# A nanobody against an Enterococcus rivorum DUF3958 family protein

Target, the DUF3958 family protein: MKADREKEEYRFRSMITRAQEDQELNKRRQRNLQEQQEEIYIVAQKEQQLYAETISYAEEGERGYFQESMDESQWLSRKIQEELSKQQEALQGGYRNLMKQEEELLFQRQKRWQGEESNES

Starting nanobody (both chains numbered sequentially): EVQLVESGGGLVQTGDSLRLSCAASGSSLFIKSWAWFRQAPGKQRELVARVGRTGRIRYADFAKVRFTISRDTAKQTVYLQMSSLRPEDTAVYYCAVDVFGRAYWGQGTQVTVSS

A model of the two together, with the target as the first chain:
Amino acid sequence: MKADREKEEYRFRSMITRAQEDQELNKRRQRNLQEQQEEIYIVAQKEQQLYAETISYAEEGERGYFQESMDESQWLSRKIQEELSKQQEALQGGYRNLMKQEEELLFQRQKRWQGEESNES
Amino acid sequence: EVQLVESGGGLVQTGDSLRLSCAASGSSLFIKSWAWFRQAPGKQRELVARVGRTGRIRYADFAKVRFTISRDTAKQTVYLQMSSLRPEDTAVYYCAVDVFGRAYWGQGTQVTVSS
Repeated sequence: MKADREKEEYRFRSMITRAQEDQELNKRRQRNLQEQQEEIYIVAQKEQQLYAETISYAEEGERGYFQESMDESQWLSRKIQEELSKQQEALQGGYRNLMKQEEELLFQRQKRWQGEESNES
Repeated sequence: EVQLVESGGGLVQTGDSLRLSCAASGSSLFIKSWAWFRQAPGKQRELVARVGRTGRIRYADFAKVRFTISRDTAKQTVYLQMSSLRPEDTAVYYCAVDVFGRAYWGQGTQVTVSS
């Protein structure tokens, strides 16, 4: 009885610790992904500014050439950002699931302690 | 710096085919797109064909059916295959590259199509 409860408590602590570690890993991955998104956005903005400036100075016969490159770069940036946004949403969903998992473990652990107090009294 | 060398021009007859080549030397890592332009006597230089880094291709209306642009990435070379040539295709053909909105131009190669 007492040894079984001690094994069960160790199991709860182990599972809770693992859930917390997975949460921290997920947060780190989310932070890294956000940094990638910001870097790509900054580069894309600078690239668009360079093309806009070039188009403003370009001769009539050359404007379409630079405009096509500007449009292509913008399209590519949108596709990259769409993919990164999907990855961000997946990480956020995973984080919510990990939080629910920890919450349930904590609830079951507390319920176990309350039952233990009732039995001993 | 990027340097461009065109070749393949010359005198041909109406209906002939001709393949222009443009070799890029120097750092090509930042080239966003490759293009062929042409300039006929007394006219403004005009786009013939463009291929971007993503493979996206654009042709001028006059070139859409008869001309094909392609790249050999390993050789840093862009080609223009011209078919069914007409006297109105007579022009100096220029290779160009786009490095973040800055164009670099070759010296041009003369194409002359006789009747």

All structures and binding outcomes here were predicted by a model, and experiments might show something different.

## The CDR loops facing the target's glutamates and tyrosines

In trial 1, the binder substitution p.Thr54Lys was predicted to be harmless, and the starting design remained the running best. Thr54, in CDR2, had hydrogen-bonded to target Glu72 and rested against it, whereas lysine found no lasting partner. Changes elsewhere, including a new salt bridge from binder Arg50 to target Glu68, may have offset the loss.

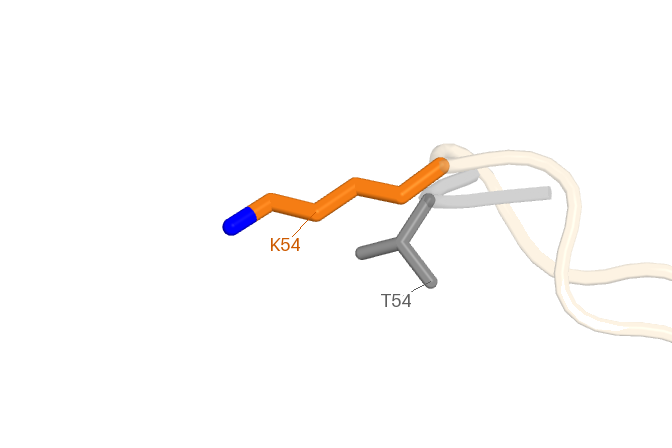
The p.Thr54Lys site, with the old side chain gray and the new one orange; target residues, blue in close-ups, are too distant to appear here. The close-ups each come from a single predicted structure, whose polar contacts are dashed; only those that persist from model to model count as bonds in the text.

Trial 2 combined p.Lys32His, p.Asp98Phe and p.Phe100Ala, and was predicted to be very harmful. In CDR1, Lys32 had formed a salt bridge with target Glu47. In CDR3, Phe100 had touched that same glutamate, while Asp98 had hydrogen-bonded to target Tyr51, Tyr65 and Ser69. The variant could not be placed reliably, and this trial alone could not apportion the blame.

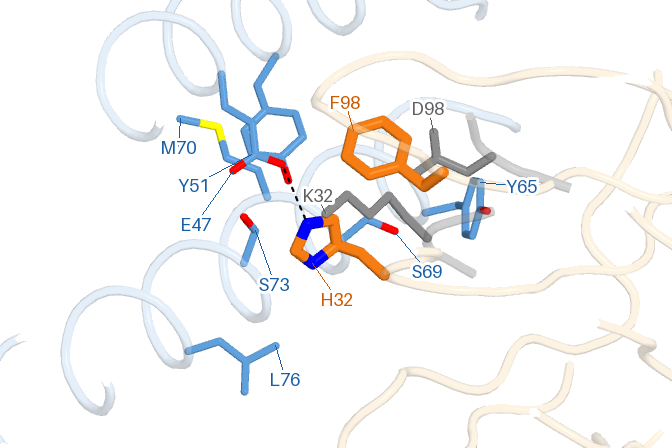
Substitutions p.Asp98Phe and p.Lys32His, with target residues including Glu47, Tyr51, Tyr65 and Ser69.

Trial 3 tested p.Asp98Phe alone, and the design was far less likely to bind, by the model. No dependable pose emerged, so this substitution was sufficient for a large loss. Aspartate had fitted among target Tyr51, Tyr65 and Phe66, where there was probably no room for another ring.

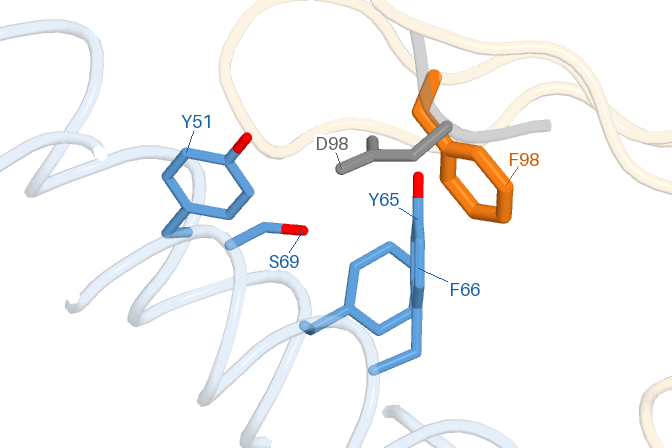
Substitution p.Asp98Phe among target Tyr51, Tyr65, Phe66 and Ser69.

In trial 4, p.Arg102Ala was predicted to be harmless, but was not kept. This CDR3 arginine had only grazed target Phe66, and alanine made no persistent contact, suggesting that the long, charged side chain contributed little.

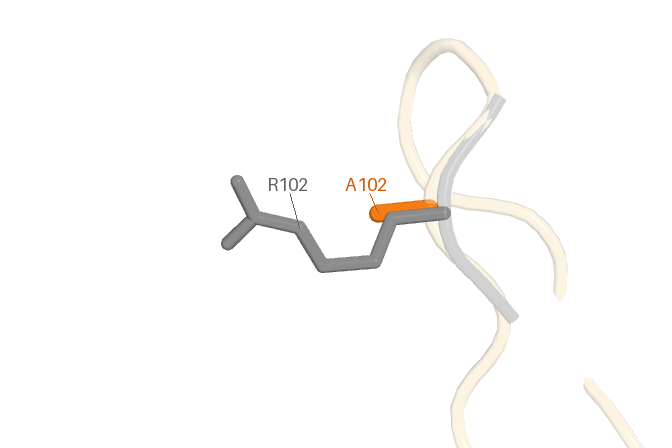
The p.Arg102Ala site, with no target residue near enough to draw.

Trial 5 introduced p.Thr54Arg, which left predicted binding about the same and the running best unchanged. Like lysine, arginine gave up the contacts with target Glu72, while binder Arg50 gained a salt bridge to target Glu68. Placing a positive charge near a glutamate did not ensure that they would pair.

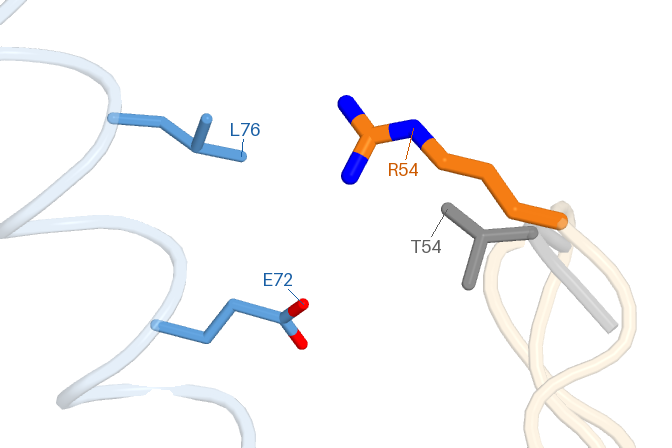
Substitution p.Thr54Arg beside target Glu72 and Leu76.

With p.Arg56His, in trial 6, the nanobody was predicted to bind more weakly. Arg56 in CDR2 had formed a salt bridge with target Glu68 and leaned on Glu72. Histidine, shorter and mostly uncharged, was probably a poor replacement at this acidic patch, although its position remained uncertain.

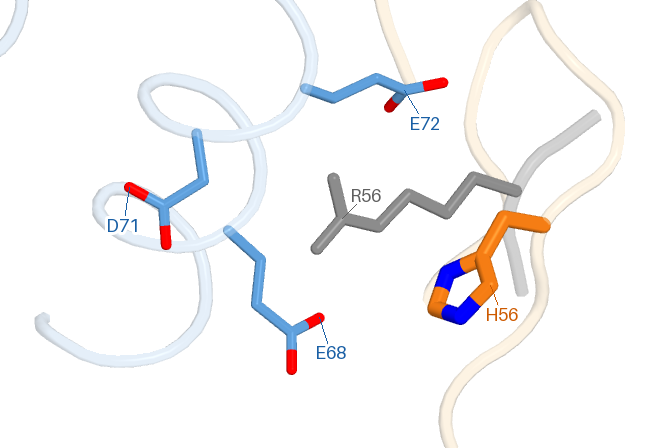
Substitution p.Arg56His near target Glu68, Asp71 and Glu72.

## Around target Tyr65 and the neighbouring helix

Trial 7 brought together p.Trp34Tyr, p.Ala96Ser and p.Arg102Phe, a set predicted to be harmless but not carried forward. In CDR3, Ser96 hydrogen-bonded to and packed against target Tyr65, which alanine had scarcely reached, but binder Ser33 lost its own hydrogen bonds to that tyrosine. Gain and loss may have cancelled. Neither new aromatic residue engaged the target steadily, and their predecessors had only brushed it.

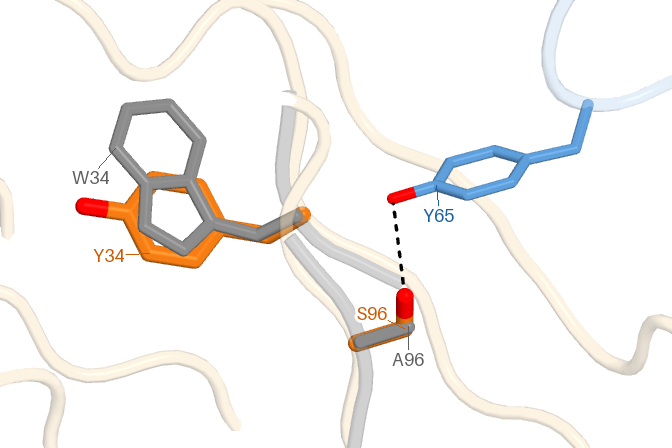
Substitutions p.Ala96Ser and p.Trp34Tyr with target Tyr65.

In trial 8, p.Arg50Leu was predicted to be very harmful. Arg50 in CDR2 had lain against target Tyr65 and Glu68, hydrogen-bonded to Ser69 and paired with Glu72. Leucine could supply neither the charge nor the side-chain hydrogen bonds, which plausibly explained why no convincing complex was found.

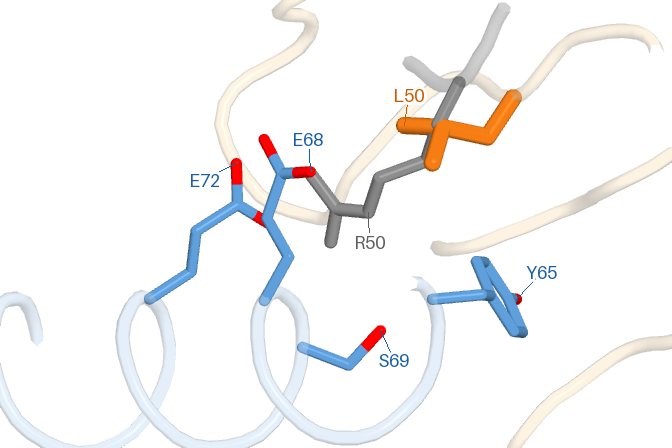
Substitution p.Arg50Leu facing target Tyr65, Glu68, Ser69 and Glu72.

Trial 9 combined p.Thr54Val, p.Val97Leu and p.Asp98Gly; the design was about as likely to bind, by the model, and was not adopted. Binder Val54 kept a backbone hydrogen bond to target Glu72 and reached Leu76, while binder Leu97 stayed marginal. Gly98 retained only its backbone hydrogen bond to target Tyr65. Binder Arg53 engaged the target as Lys32 and Arg56 let go. In this combination, at least, the aspartate side chain appeared dispensable.

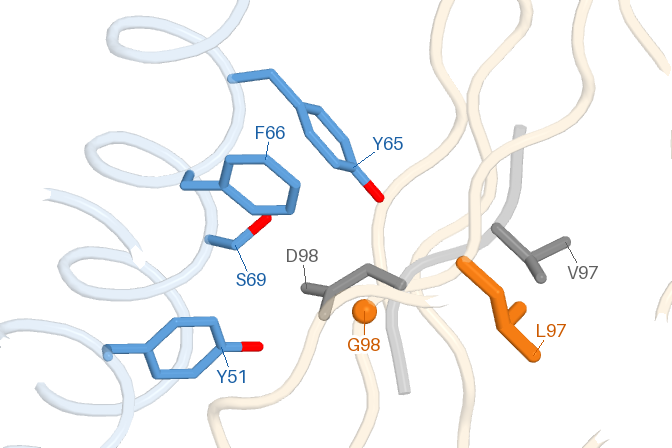
Substitutions p.Asp98Gly and p.Val97Leu with target Tyr51, Tyr65, Phe66 and Ser69.

The p.Gly101Leu variant of trial 10 was predicted to bind far more weakly. Gly101 in CDR3 had made a backbone hydrogen bond to the target's Thr54. The variant had no trustworthy pose, but a side chain here might have blocked that close approach or disfavoured a loop shape available to glycine.

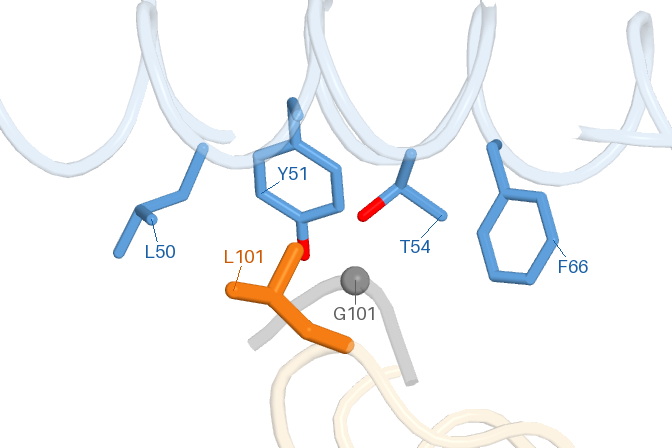
Substitution p.Gly101Leu near target Leu50, Tyr51, Thr54 and Phe66.

In trial 11, p.Asp98Trp was predicted to be very harmful. Aspartate had nestled against target Tyr51, Tyr65 and Phe66, whereas the tryptophan variant could not be positioned with confidence. Together with the phenylalanine and glycine results, this pointed to a size limit.

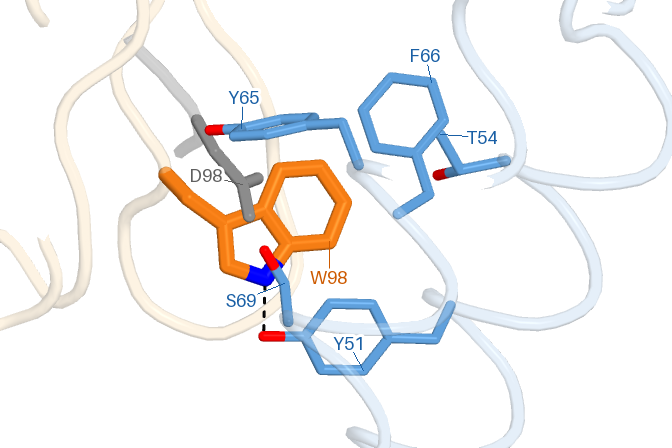
Substitution p.Asp98Trp among target Tyr51, Thr54, Tyr65, Phe66 and Ser69.

Trial 12 joined p.Trp34Lys, p.Thr54Ile and p.Phe100Lys, making the design less likely to bind, by the model. The original residues had respectively grazed target Tyr65, hydrogen-bonded to Glu72 and rested on Glu47; the new contacts were unresolved. Since binder position 54 had tolerated other changes, the swaps of aromatic rings for lysine were the likelier causes, though neither was isolated.

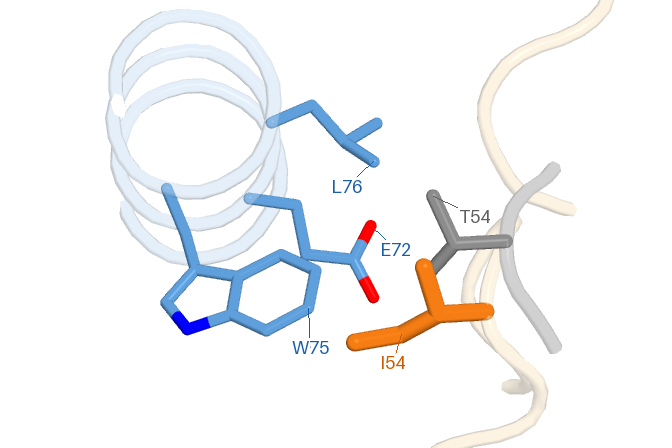
Substitution p.Thr54Ile beside target Glu72, Trp75 and Leu76.

## CDR1, CDR2 and CDR3 along the target's helical face

In trial 13, p.Lys32Leu, p.Arg56His and p.Asp98Phe were together predicted to be harmful. They removed the side chains that had paired with target Glu47 and Glu68 and again put a ring at binder position 98. Without a reliable structure, contacts could not explain why the loss was milder than with p.Asp98Phe alone.

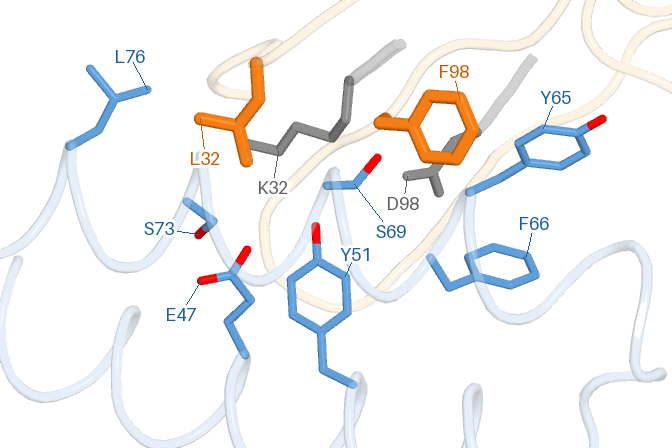
Substitutions p.Asp98Phe and p.Lys32Leu, with target residues including Glu47, Tyr51, Tyr65 and Phe66.

Trial 14 introduced p.Ser33Pro, which was predicted to be helpful and replaced the starting design as the running best. In CDR1, proline gave up serine's side-chain hydrogen bonds to target Tyr65 and Ser69 but kept the backbone bond to Tyr65. Binder Arg53 took over the salt bridge to target Glu47 from Lys32 and also engaged target Glu72 and Leu76, while binder Arg56 disengaged. Proline restricts the backbone, so it may have steadied the loop in a favourable shape.

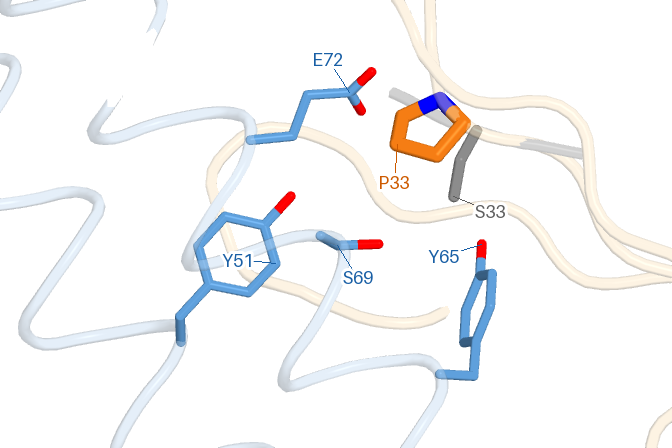
Substitution p.Ser33Pro with target Tyr51, Tyr65, Ser69 and Glu72.

Trial 15 added p.Gly52Asp, p.Arg53Lys and p.Gly101Thr, and the result was predicted to bind far more weakly than the running best. Binder Gly52 had just reached target Glu72, Arg53 had contacted target Glu47, Glu72, Ser73 and Leu76, and Gly101 had bonded to target Thr54. No credible pose remained. Repulsion between the new aspartate and Glu72, loss of arginine's contacts, or crowding at position 101 could each have contributed.

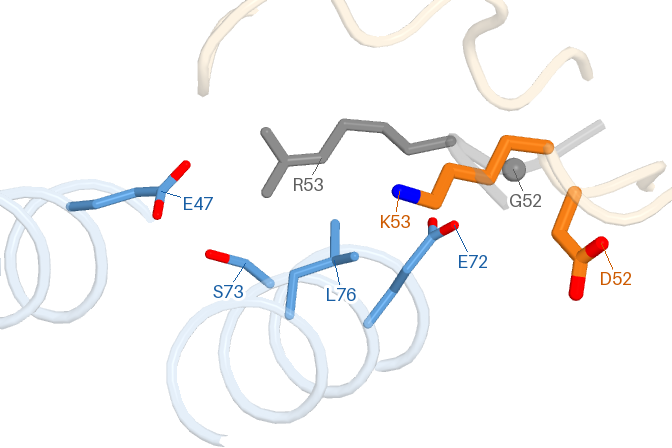
Substitutions p.Arg53Lys and p.Gly52Asp near target Glu47, Glu72, Ser73 and Leu76.

With p.Asp98Val, in trial 16, the nanobody was predicted to bind more tightly and became the running best. Aspartate's hydrogen bonds to target Tyr51, Tyr65 and Ser69 disappeared, while valine kept the packing against both tyrosines and added Phe66. Binder Pro33 settled against target Ser69, although Arg50 lost its hydrogen bond there and Arg53 its salt bridge to target Glu47. A compact nonpolar group probably suited this aromatic pocket, avoiding both the cost of burying a charge and the bulk of a ring.

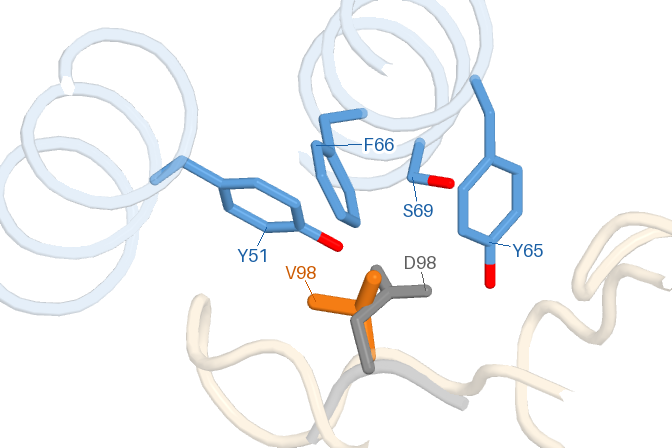
Substitution p.Asp98Val among target Tyr51, Tyr65, Phe66 and Ser69.

Trial 17 combined p.Ala35Leu, p.Arg56Asn and p.Arg58Pro, and was predicted to be very harmful. Ala35 in CDR1 had sat against target Tyr65 and Arg58 in CDR2 had paired with target Glu68, while Arg56 no longer had a stable partner. The variant's placement was uncertain. Leucine may have crowded the tyrosine, or proline may have distorted the backbone as well as removing a salt bridge.

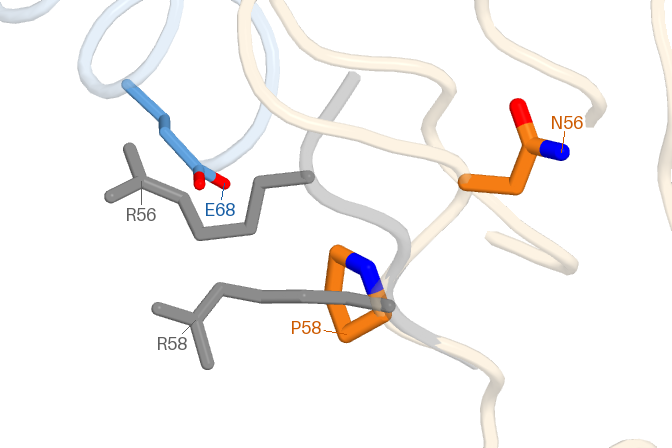
Substitutions p.Arg58Pro and p.Arg56Asn with target Glu68.

In trial 18, p.Lys32Asn, p.Gly52Tyr and p.Arg53Leu made the design more likely to bind, by the model, and all entered the running best. Where glycine had hardly met target Glu72, Tyr52 lay against Glu68 and Glu72 and hydrogen-bonded to Glu68. Leu53 kept the backbone bond to Glu72 and packed there instead of on target Leu76; binder position 32 had no lasting contact before or after. Binder Arg50 regained its bond to target Ser69, while binder Thr54 lost part of its hold on Glu72. The tyrosine's added surface was a plausible source of the gain, but it was not tested alone.

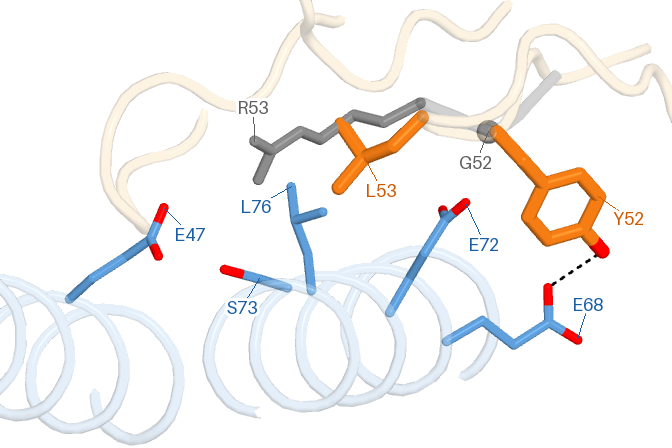
Substitutions p.Arg53Leu and p.Gly52Tyr with target Glu47, Glu68, Glu72, Ser73 and Leu76.

The p.Pro33Tyr variant of trial 19 was predicted to bind far more weakly and was not kept. Tyrosine preserved the backbone bond to target Tyr65 and the contact with Ser69, but packed against Glu72 rather than Tyr65. Binder Thr54 lost its backbone bond to Glu72, while Leu53 reached target Leu76. These modest shifts did not fully explain so large a loss; added bulk or lost rigidity may have mattered.

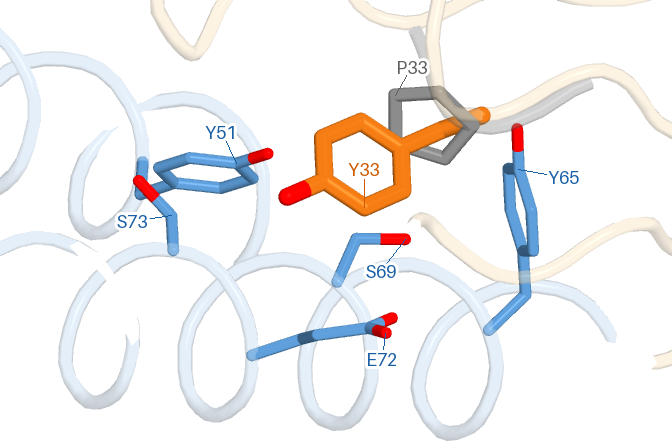
Substitution p.Pro33Tyr near target Tyr51, Tyr65, Ser69, Glu72 and Ser73.

## The interface as a whole

The overall best design came from trial 18 and carried p.Lys32Asn, p.Ser33Pro, p.Gly52Tyr, p.Arg53Leu and p.Asp98Val. It was predicted to bind far more tightly than the starting nanobody, with moderate confidence in the modelled interface.

Its sequence: EVQLVESGGGLVQTGDSLRLSCAASGSSLFINPWAWFRQAPGKQRELVARVYLTGRIRYADFAKVRFTISRDTAKQTVYLQMSSLRPEDTAVYYCAVVVFGRAYWGQGTQVTVSS

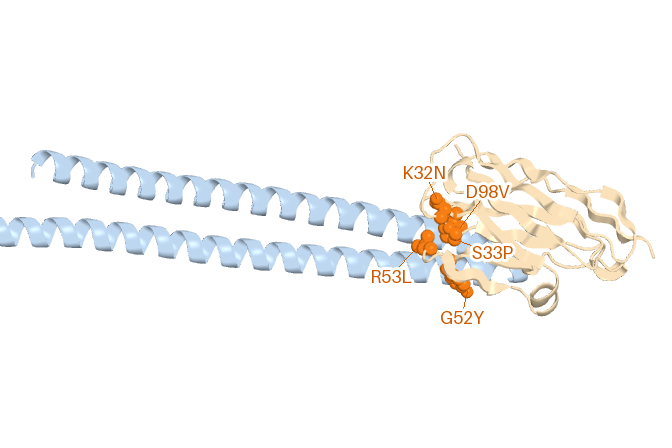
The whole final complex, with the target pale blue, the binder pale orange and the side chains that differ from the start as orange spheres.

The predictions favoured a binder that met the target's aromatic patch of Tyr51, Tyr65 and Phe66 with compact nonpolar side chains, above all proline at 33 and valine at 98. Binder Ala35, Ala103 and the framework residues Phe37 and Trp105 completed that packing. On the neighbouring helix, binder Phe100 covered target Val43, Lys46, Glu47 and Leu50, and Gly101 offered its backbone to target Thr54.

Along the acidic stretch at target Glu68 and Glu72, the predictions favoured arginine at binder position 50 for its charge and hydrogen bonds, supported by Tyr52 and Leu53, which were favoured only as part of a set. Binder positions 54 and 102 tolerated varied side chains where tested. The changes to avoid were large rings at 33 or 98, leucine in place of Arg50 or Gly101, and histidine at 56 while that arginine still paired with the target.